User: The target is a cyclophilin-like domain-containing protein from Pseudomonadota, and the binder is a 67-residue minibinder.

Target sequence: MKLLTAAAAITTCLLMSGNVMAQNIQIKVDGKAYAGGLNGNDAAKDFAAKLPLKLKFEDFGSTERISYLPKSLNLGSAPRSCDPQKGDITYYIPWGNLAVFVRDFRPSDNLVPLGKLSPEALKAIQESGSKDVEISLVK

Starting binder: QRNMSLDGKIALAVRLAAQARERVRRRGDPNAPKIEKMINRMFAKADDDDDVDELIEFLERVLDAYQ

Here is the predicted structure of the unmutated complex.
């Protein structure tokens, strides 16, 4: 009997990062699908429970693509601040909007981290103008 | 903004708002009317120290995003 020496060690290494996404999502623009992920915090779980969504994004300065959610997120124990990085999906509490960062930004209060887009999904949202962006769970 | 009086925070918020409105208008961004409307709403509903802190944070965010 040959022992399956298995790539099991490599699989274990994939779970060492604090950036492991708890829920895969799909971003669809003009019929083309792109990848993203949500973290496991309470706000991200509530956002996931509201999917699928069809949203229009708009520019907020040179740093963000934003879209107002139809209902506020239940934040639970989610962090109320973060240090946004390019591709991050966040929720801005005072306006009740998604904020997708197109570049790094300074540590900010009232931003709740939800997840991260693939580079291709970020570019699609950056270039979407006012088109519908469909966000859905991936199973 | 620790230790600043509420009156001092309100004065700061007024100065930051003037700067934020000017910068947003100068950019000609289509989102400018919504930002000015939100500034107006946040001033109108500010009632305590925490509300004014939230307003200042928002104004600083606008100034940084519209550099």
């Amino acid at each position: 009997m040959k022992l399956l020496t298995a790539a099991a060690a490599i699989t274990t290494c994939l779970l060492m990062s604090g950036n492991v996404m708890a829920q895969n999502i799909q971003i669809k623009v003009d019929g083309k699908a792109y990848a993203g992920g949500l973290n496991g915090n309470d706000a991200a779980k509530d956002f996931a429970a509201k999917l699928p969504l069809k949203l229009k994004f708009e520019d907020f300065g040179s740093t963000e693509r934003i879209s107002y959610l139809p209902k506020s997120l239940n934040l639970g124990s989610a962090p109320r601040s973060c240090d946004p990085q390019k591709g991050d999906i966040t929720y801005y509490i005072p306006w009740g909007n998604l904020a997708v960062f197109v570049r790094d930004f300074r540590p900010s209060d009232n931003l709740v981290p939800l997840g991260k887009l693939s580079p291709e999904a970020l570019k699609a949202i950056q270039e979407s103008g006012s088109k519908d962006v469909e966000i859905s769970l991936v199973k | 903004q620790r230790n600043m009086s509420l009156d001092g925070k309100i004065a700061l918020a007024v100065r930051l708002a003037a700067q934020a409105r000017e910068r947003v208008r100068r950019r000609g961004d289509p989102n400018a009317p919504k930002i000015e409307k939100m500034i107006n709403r946040m001033f109108a509903k500010a009632d305590d120290d925490d509300d004014v802190d939230e307003l200042i944070e928002f104004l600083e965010r606008v100034l940084d995003a519209y550099q």

What is the site like?

Model: It spans target strands bearing Glu58, Phe60, Glu64 and Tyr68, loops bearing Gly61, Ser62, Phe105 and Arg106, and a helix bearing Trp95. All structures and outcomes here are computed predictions, not measurements. The starting binder has no reliable modelled placement.

User: What does K34R, in the binder's second helix, do?

Model: It is predicted to stabilize the complex. The binder now settles into place, with Arg34 forming a salt bridge to target Glu58 and lying against Tyr68. Arginine's flat, charged tip plausibly suits an acid beside an aromatic ring. This candidate becomes the parent sequence.

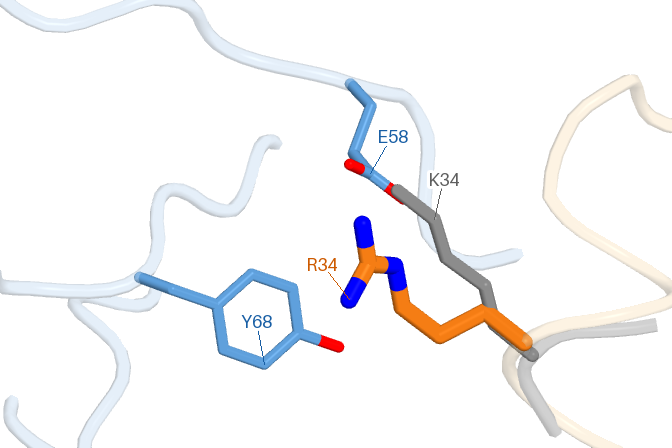
K34R beside target Glu58 and Tyr68, with the old side chain gray, the new one orange and target residues blue. Throughout, dashed lines are the polar contacts of just the one model drawn; the text counts only contacts that most of the models share.

User: And P30S, in the loop before that helix?

Model: Computed binding goes down. Pro30 has no consistent target contact, yet with serine the binder's placement becomes uncertain. The contacts do not explain this, and the parent sequence stays.

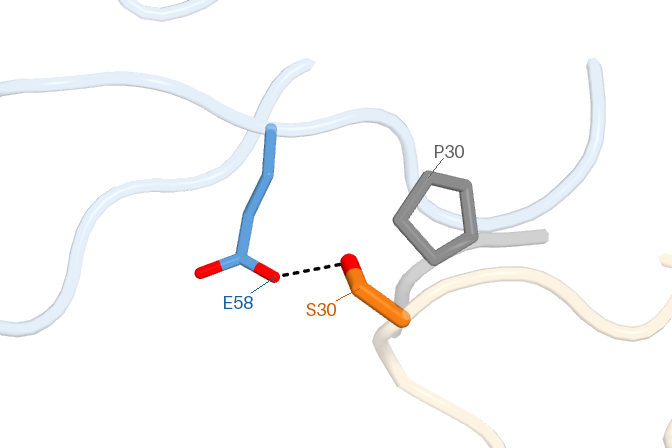
P30S with target Glu58.

User: What about R27H in the first helix with A65M in the third?

Model: That is a large predicted loss, leaving no dependable binding arrangement. In the parent sequence, Arg27 hydrogen-bonds to the backbone of target Gly61, while Ala65 rests against target Phe60 and bonds to Ser62 through its backbone. Either replacement could be responsible, and neither is kept.

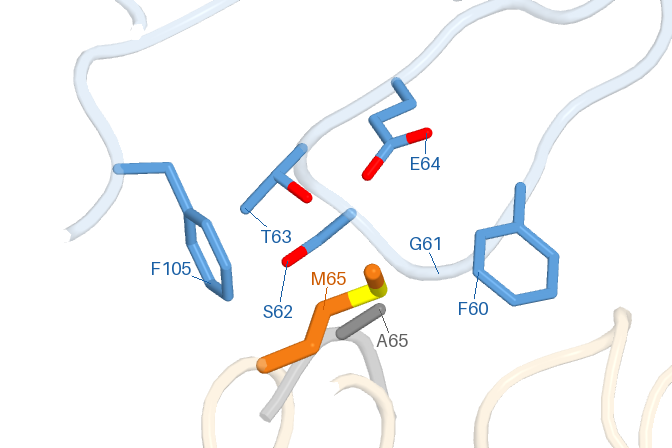
A65M near target Phe60, Gly61 and Ser62.

User: How do P30I, N31Q and R61Y fare together?

Model: Predicted affinity is higher. Ile30 touches target Glu58. Gln31 keeps asparagine's hydrogen bond to the target Asp59 backbone, adds bonds to Glu58 and Tyr68, and meets Phe60. In the third helix, Arg61 pairs with target Glu64 and touches Tyr92, whereas Tyr61 hydrogen-bonds to Glu64 and nestles among Phe60, Phe105, Ser108 and Leu111.

Binder Asp29 also gains a bond to the target Gly61 backbone, and Arg34 reaches target Trp95 as binder Arg41 and Met42 leave it. A ring with a polar tip seems suited to this partly aromatic site, but no single replacement can take the credit. All three carry forward.

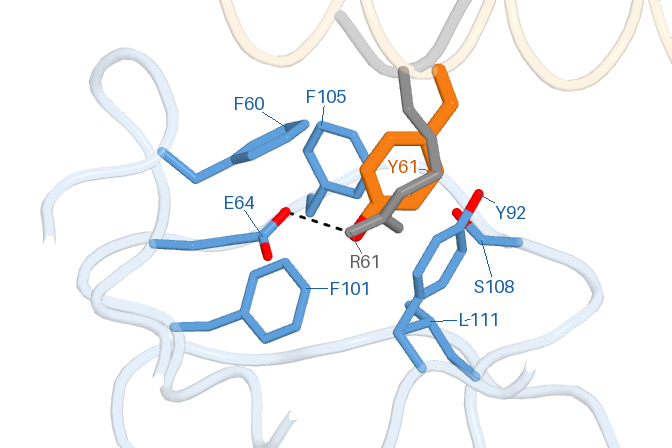
R61Y among target Phe60, Glu64, Phe105, Ser108 and Leu111.

User: What happens with E60D and A65Q in the third helix?

Model: Computed binding falls sharply. Binder Glu60 has a salt bridge to target Arg106, which the shorter Asp60 only grazes. Gln65 adds hydrogen bonds to target Thr63 and Glu64, but binder Tyr61 stops packing against Glu64 and Asp29 loses its backbone partner. Crowding is possible, though the two effects cannot be separated. Both are dropped.

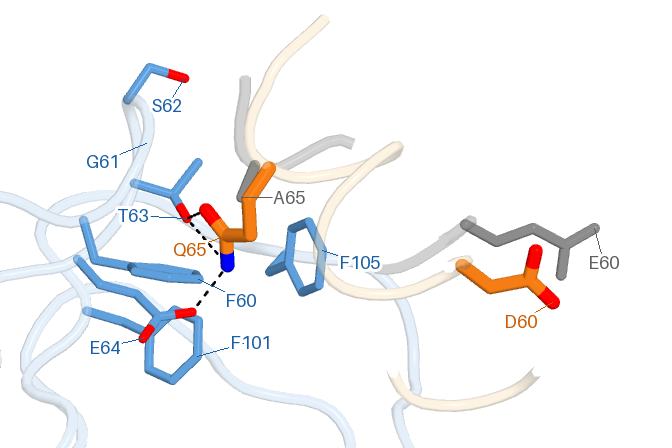
A65Q and E60D, with target Phe60, Thr63, Glu64 and Phe105.

User: And I35V, in the second helix?

Model: It is predicted to destabilize the complex. Ile35 sits against target Phe60 and Trp95, while valine, one carbon smaller, hardly reaches them. That carbon probably fills useful space between the rings, and isoleucine stays.

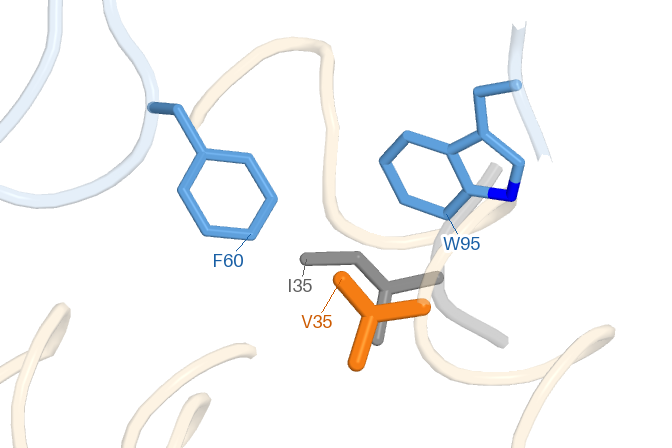
I35V with target Phe60 and Trp95.

User: What does Y66L do, just past the third helix?

Model: Predicted affinity is lower. Tyr66 touches target Phe60 and Gly61 and hydrogen-bonds to the Gly61 backbone, but leucine keeps only the Phe60 contact. Binder Arg27 and Gln31 also lose bonds to the target backbone, so tyrosine may help secure this whole edge. It is retained.

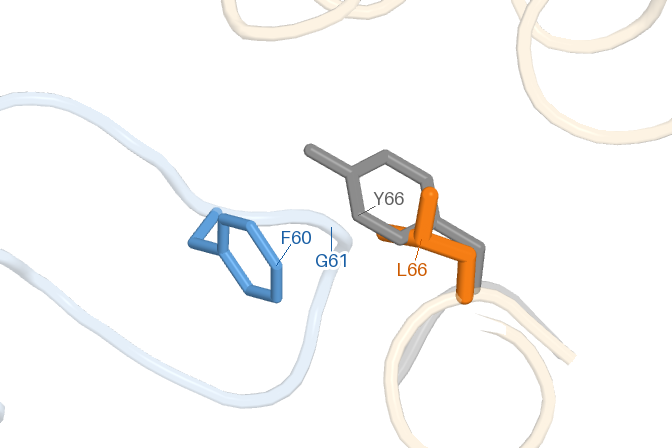
Y66L with target Phe60 and Gly61.

User: What about A65M alone?

Model: It is predicted to destabilize the complex greatly. Met65 adds contacts with target Thr63 and Glu64 but loses one of alanine's hydrogen bonds to Ser62. Binder Met38, Glu60 and Tyr61 lose contacts too. The likely reason is too little room where the two backbones meet, so Ala65 stays.

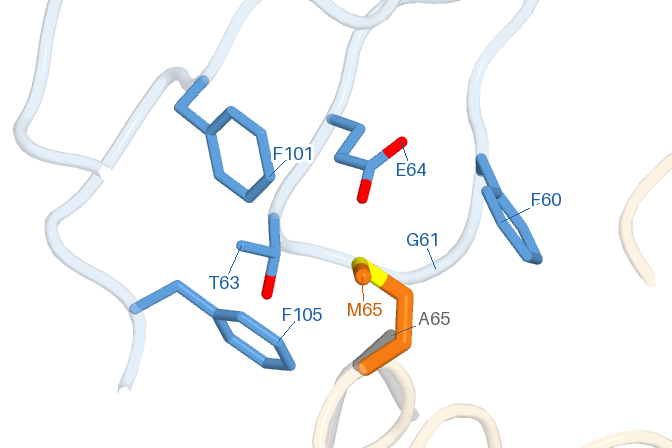
A65M among target Phe60, Thr63, Glu64 and Phe105.

User: And E60L?

Model: This is a predicted gain. Leucine gives up glutamate's salt bridge and only brushes target Arg106, so the contacts do not explain the improvement. The salt bridge is evidently dispensable in the model, and Leu60 joins the parent sequence.

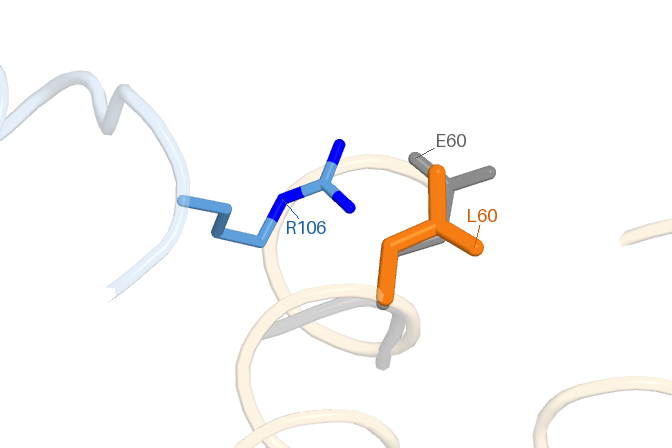
E60L beside target Arg106.

User: How does D29M fare, in the loop after the first helix?

Model: Computed binding goes down. Asp29 hydrogen-bonds to the target Gly61 backbone, while methionine finds no lasting partner. Binder Arg27 also loses its salt bridge to target Asp59 and its hold on Gly61. Aspartate may help position that arginine, and it stays.

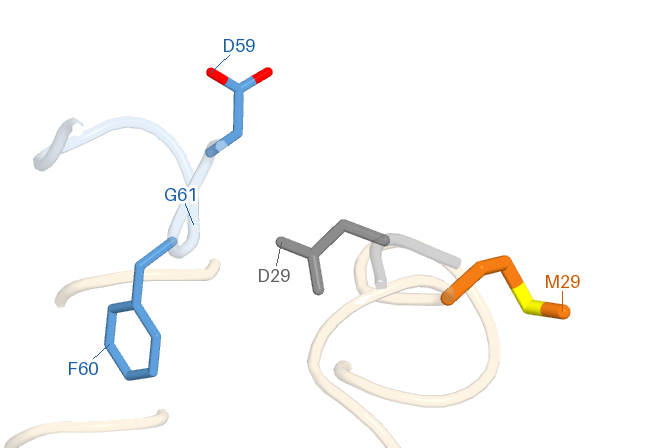
D29M near target Asp59, Phe60 and Gly61.

User: What about E57K, in the third helix?

Model: The result is a predicted loss. Glu57 sits near the like-charged target Asp109, and lysine turns that pairing into a salt bridge. Binder Arg34 also regains its bridge to target Glu58. These favorable-looking contacts leave the loss unexplained, and the replacement is discarded.

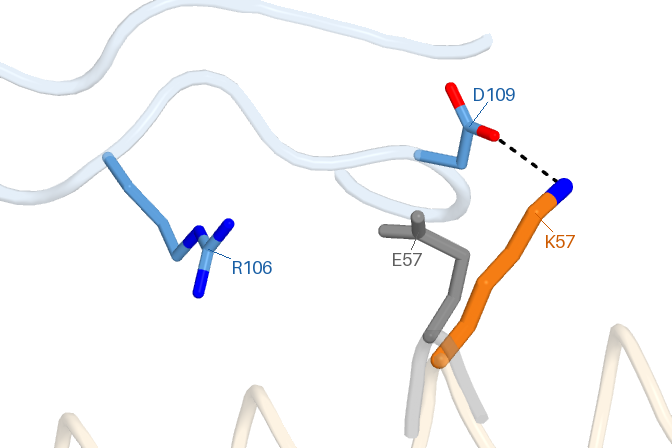
E57K with target Arg106 and Asp109.

User: And M38E, L60K and Y61S together?

Model: Predicted affinity is far lower, and the binder has no well-defined placement. In the parent sequence, Met38 touches target Pro94, Leu60 skims Arg106, and Tyr61 lies by Phe60 and Phe105. Serine could leave a gap, and lysine could repel Arg106, but no cause is isolated. None is kept.

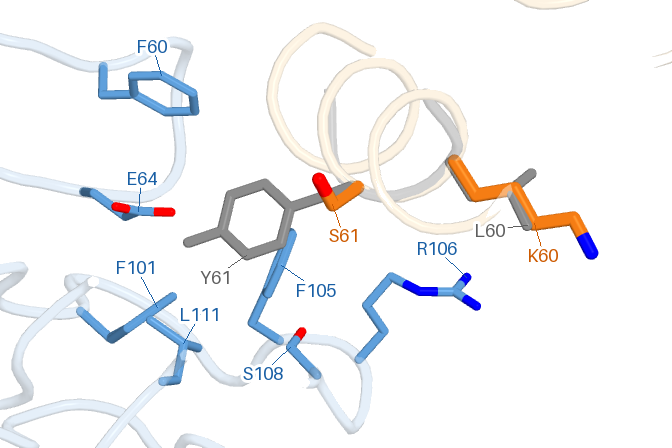
Y61S and L60K laid onto the parent sequence's pose, with target Phe60, Glu64, Phe105 and Arg106.

User: What does D29M do when paired with L60D?

Model: Computed binding drops steeply. Met29 again lacks a partner, and Arg27 again lets go of target Asp59 and Gly61. Asp60 bonds to target Arg106 through its own backbone, without a salt bridge. The loss exceeds that of D29M alone, suggesting that aspartate is worse than leucine here. The parent sequence stands.

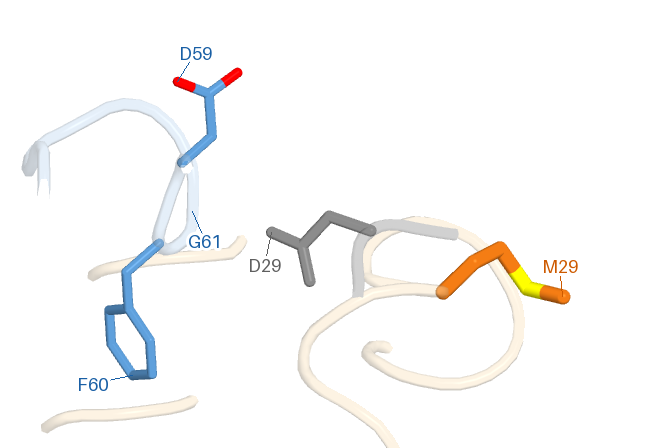
D29M beside target Asp59, Phe60 and Gly61.

User: How about Q31L with A65I?

Model: They bring a large predicted loss. Leu31 touches target Phe60 and Ile66 but cannot make glutamine's hydrogen bonds. Ile65 reaches target Thr63 and Glu64 but loses alanine's bonds to Ser62, and binder Arg27 loses its polar links. This fits crowding at position 65, although either replacement may contribute. Neither carries forward.

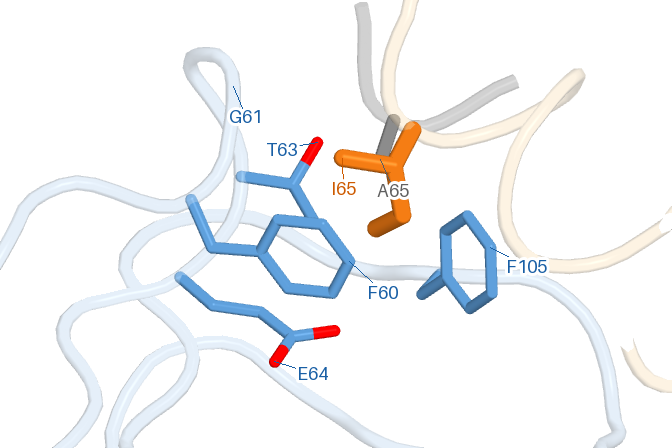
A65I among target Phe60, Thr63, Glu64 and Phe105.

User: And D64L, in the third helix?

Model: Predicted affinity is essentially unchanged. Both side chains lie against target Phe105 and Arg106, though only aspartate forms a salt bridge with Arg106. Shape may matter more than charge here. Asp64 stays.

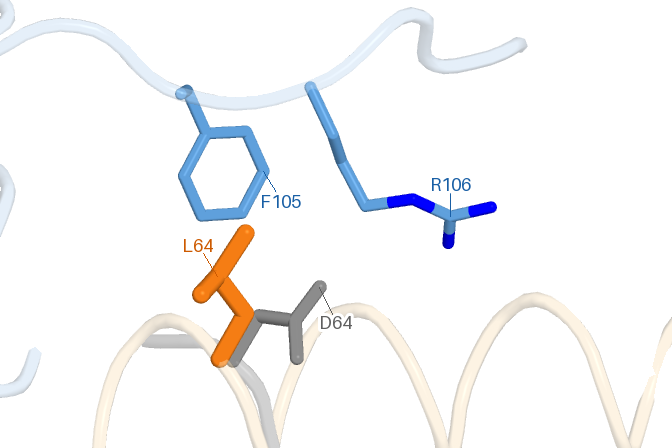
D64L with target Phe105 and Arg106.

User: What do I30S and M38T do?

Model: Together they are predicted to stabilize the complex. Ser30 hydrogen-bonds to target Glu58, which isoleucine only touches. Thr38 trades methionine's contact with target Pro94 for a hydrogen bond to Trp95, while binder Gln31 loses its bond to the target Asp59 backbone.

Small hydroxyl side chains may suit these polar partners, but their separate effects are unknown. Serine at 30 is a predicted loss in the earlier P30S candidate, so context may matter. Both replacements are kept.

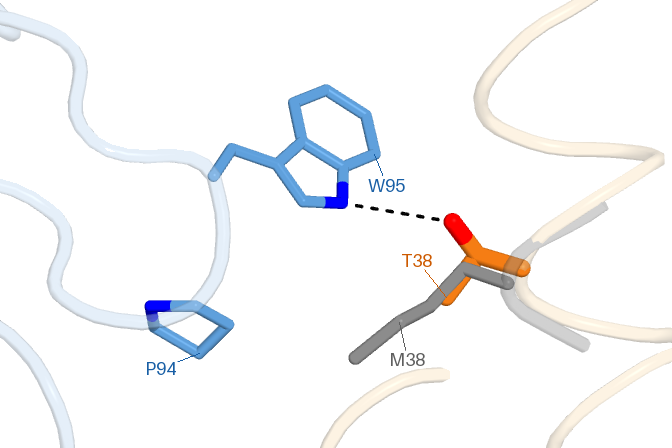
M38T with target Pro94 and Trp95.

User: Which candidate is best overall?

Model: This last one, which differs from the start by P30S, N31Q, K34R, M38T, E60L and R61Y. Its predicted binding is far better, and its interface is modelled with confidence.

Final binder: QRNMSLDGKIALAVRLAAQARERVRRRGDSQAPRIEKTINRMFAKADDDDDVDELIEFLLYVLDAYQ

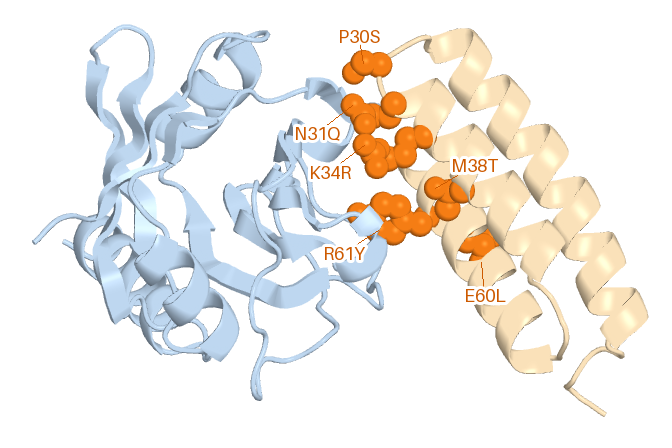
The final complex, with the target pale blue, the binder pale orange and side chains that differ from the start as orange spheres.

User: So what does this target want from a binder?

Model: The predictions favor close packing around target Phe60, Trp95 and Phe105, edged with hydrogen bonds. Binder Ile35 spans Phe60 and Trp95, and binder Phe58 also meets Trp95. Tyr61 supplies a ring for Phe60 and Phe105 and a hydroxyl for target Glu64. Position 65 is best left as a small alanine, letting its backbone meet target Ser62.

Around that core, binder Arg27, Asp29 and Tyr66 hold the target Gly61 backbone. Ser30 and Gln31 offer hydrogen bonds to target Glu58, Arg34 lies against Tyr68 and Trp95, and Thr38 bonds to Trp95. Support for positions 27, 30, 31, 38 and 61 comes from contacts and combined replacements.

The predictions disfavor enlarging binder position 65, shrinking 35, or putting nonpolar side chains at 29 or 66. Salt bridges are an unreliable guide: leucine beats glutamate at 60 and matches aspartate at 64, while lysine at 57 gains a bridge yet lowers predicted affinity.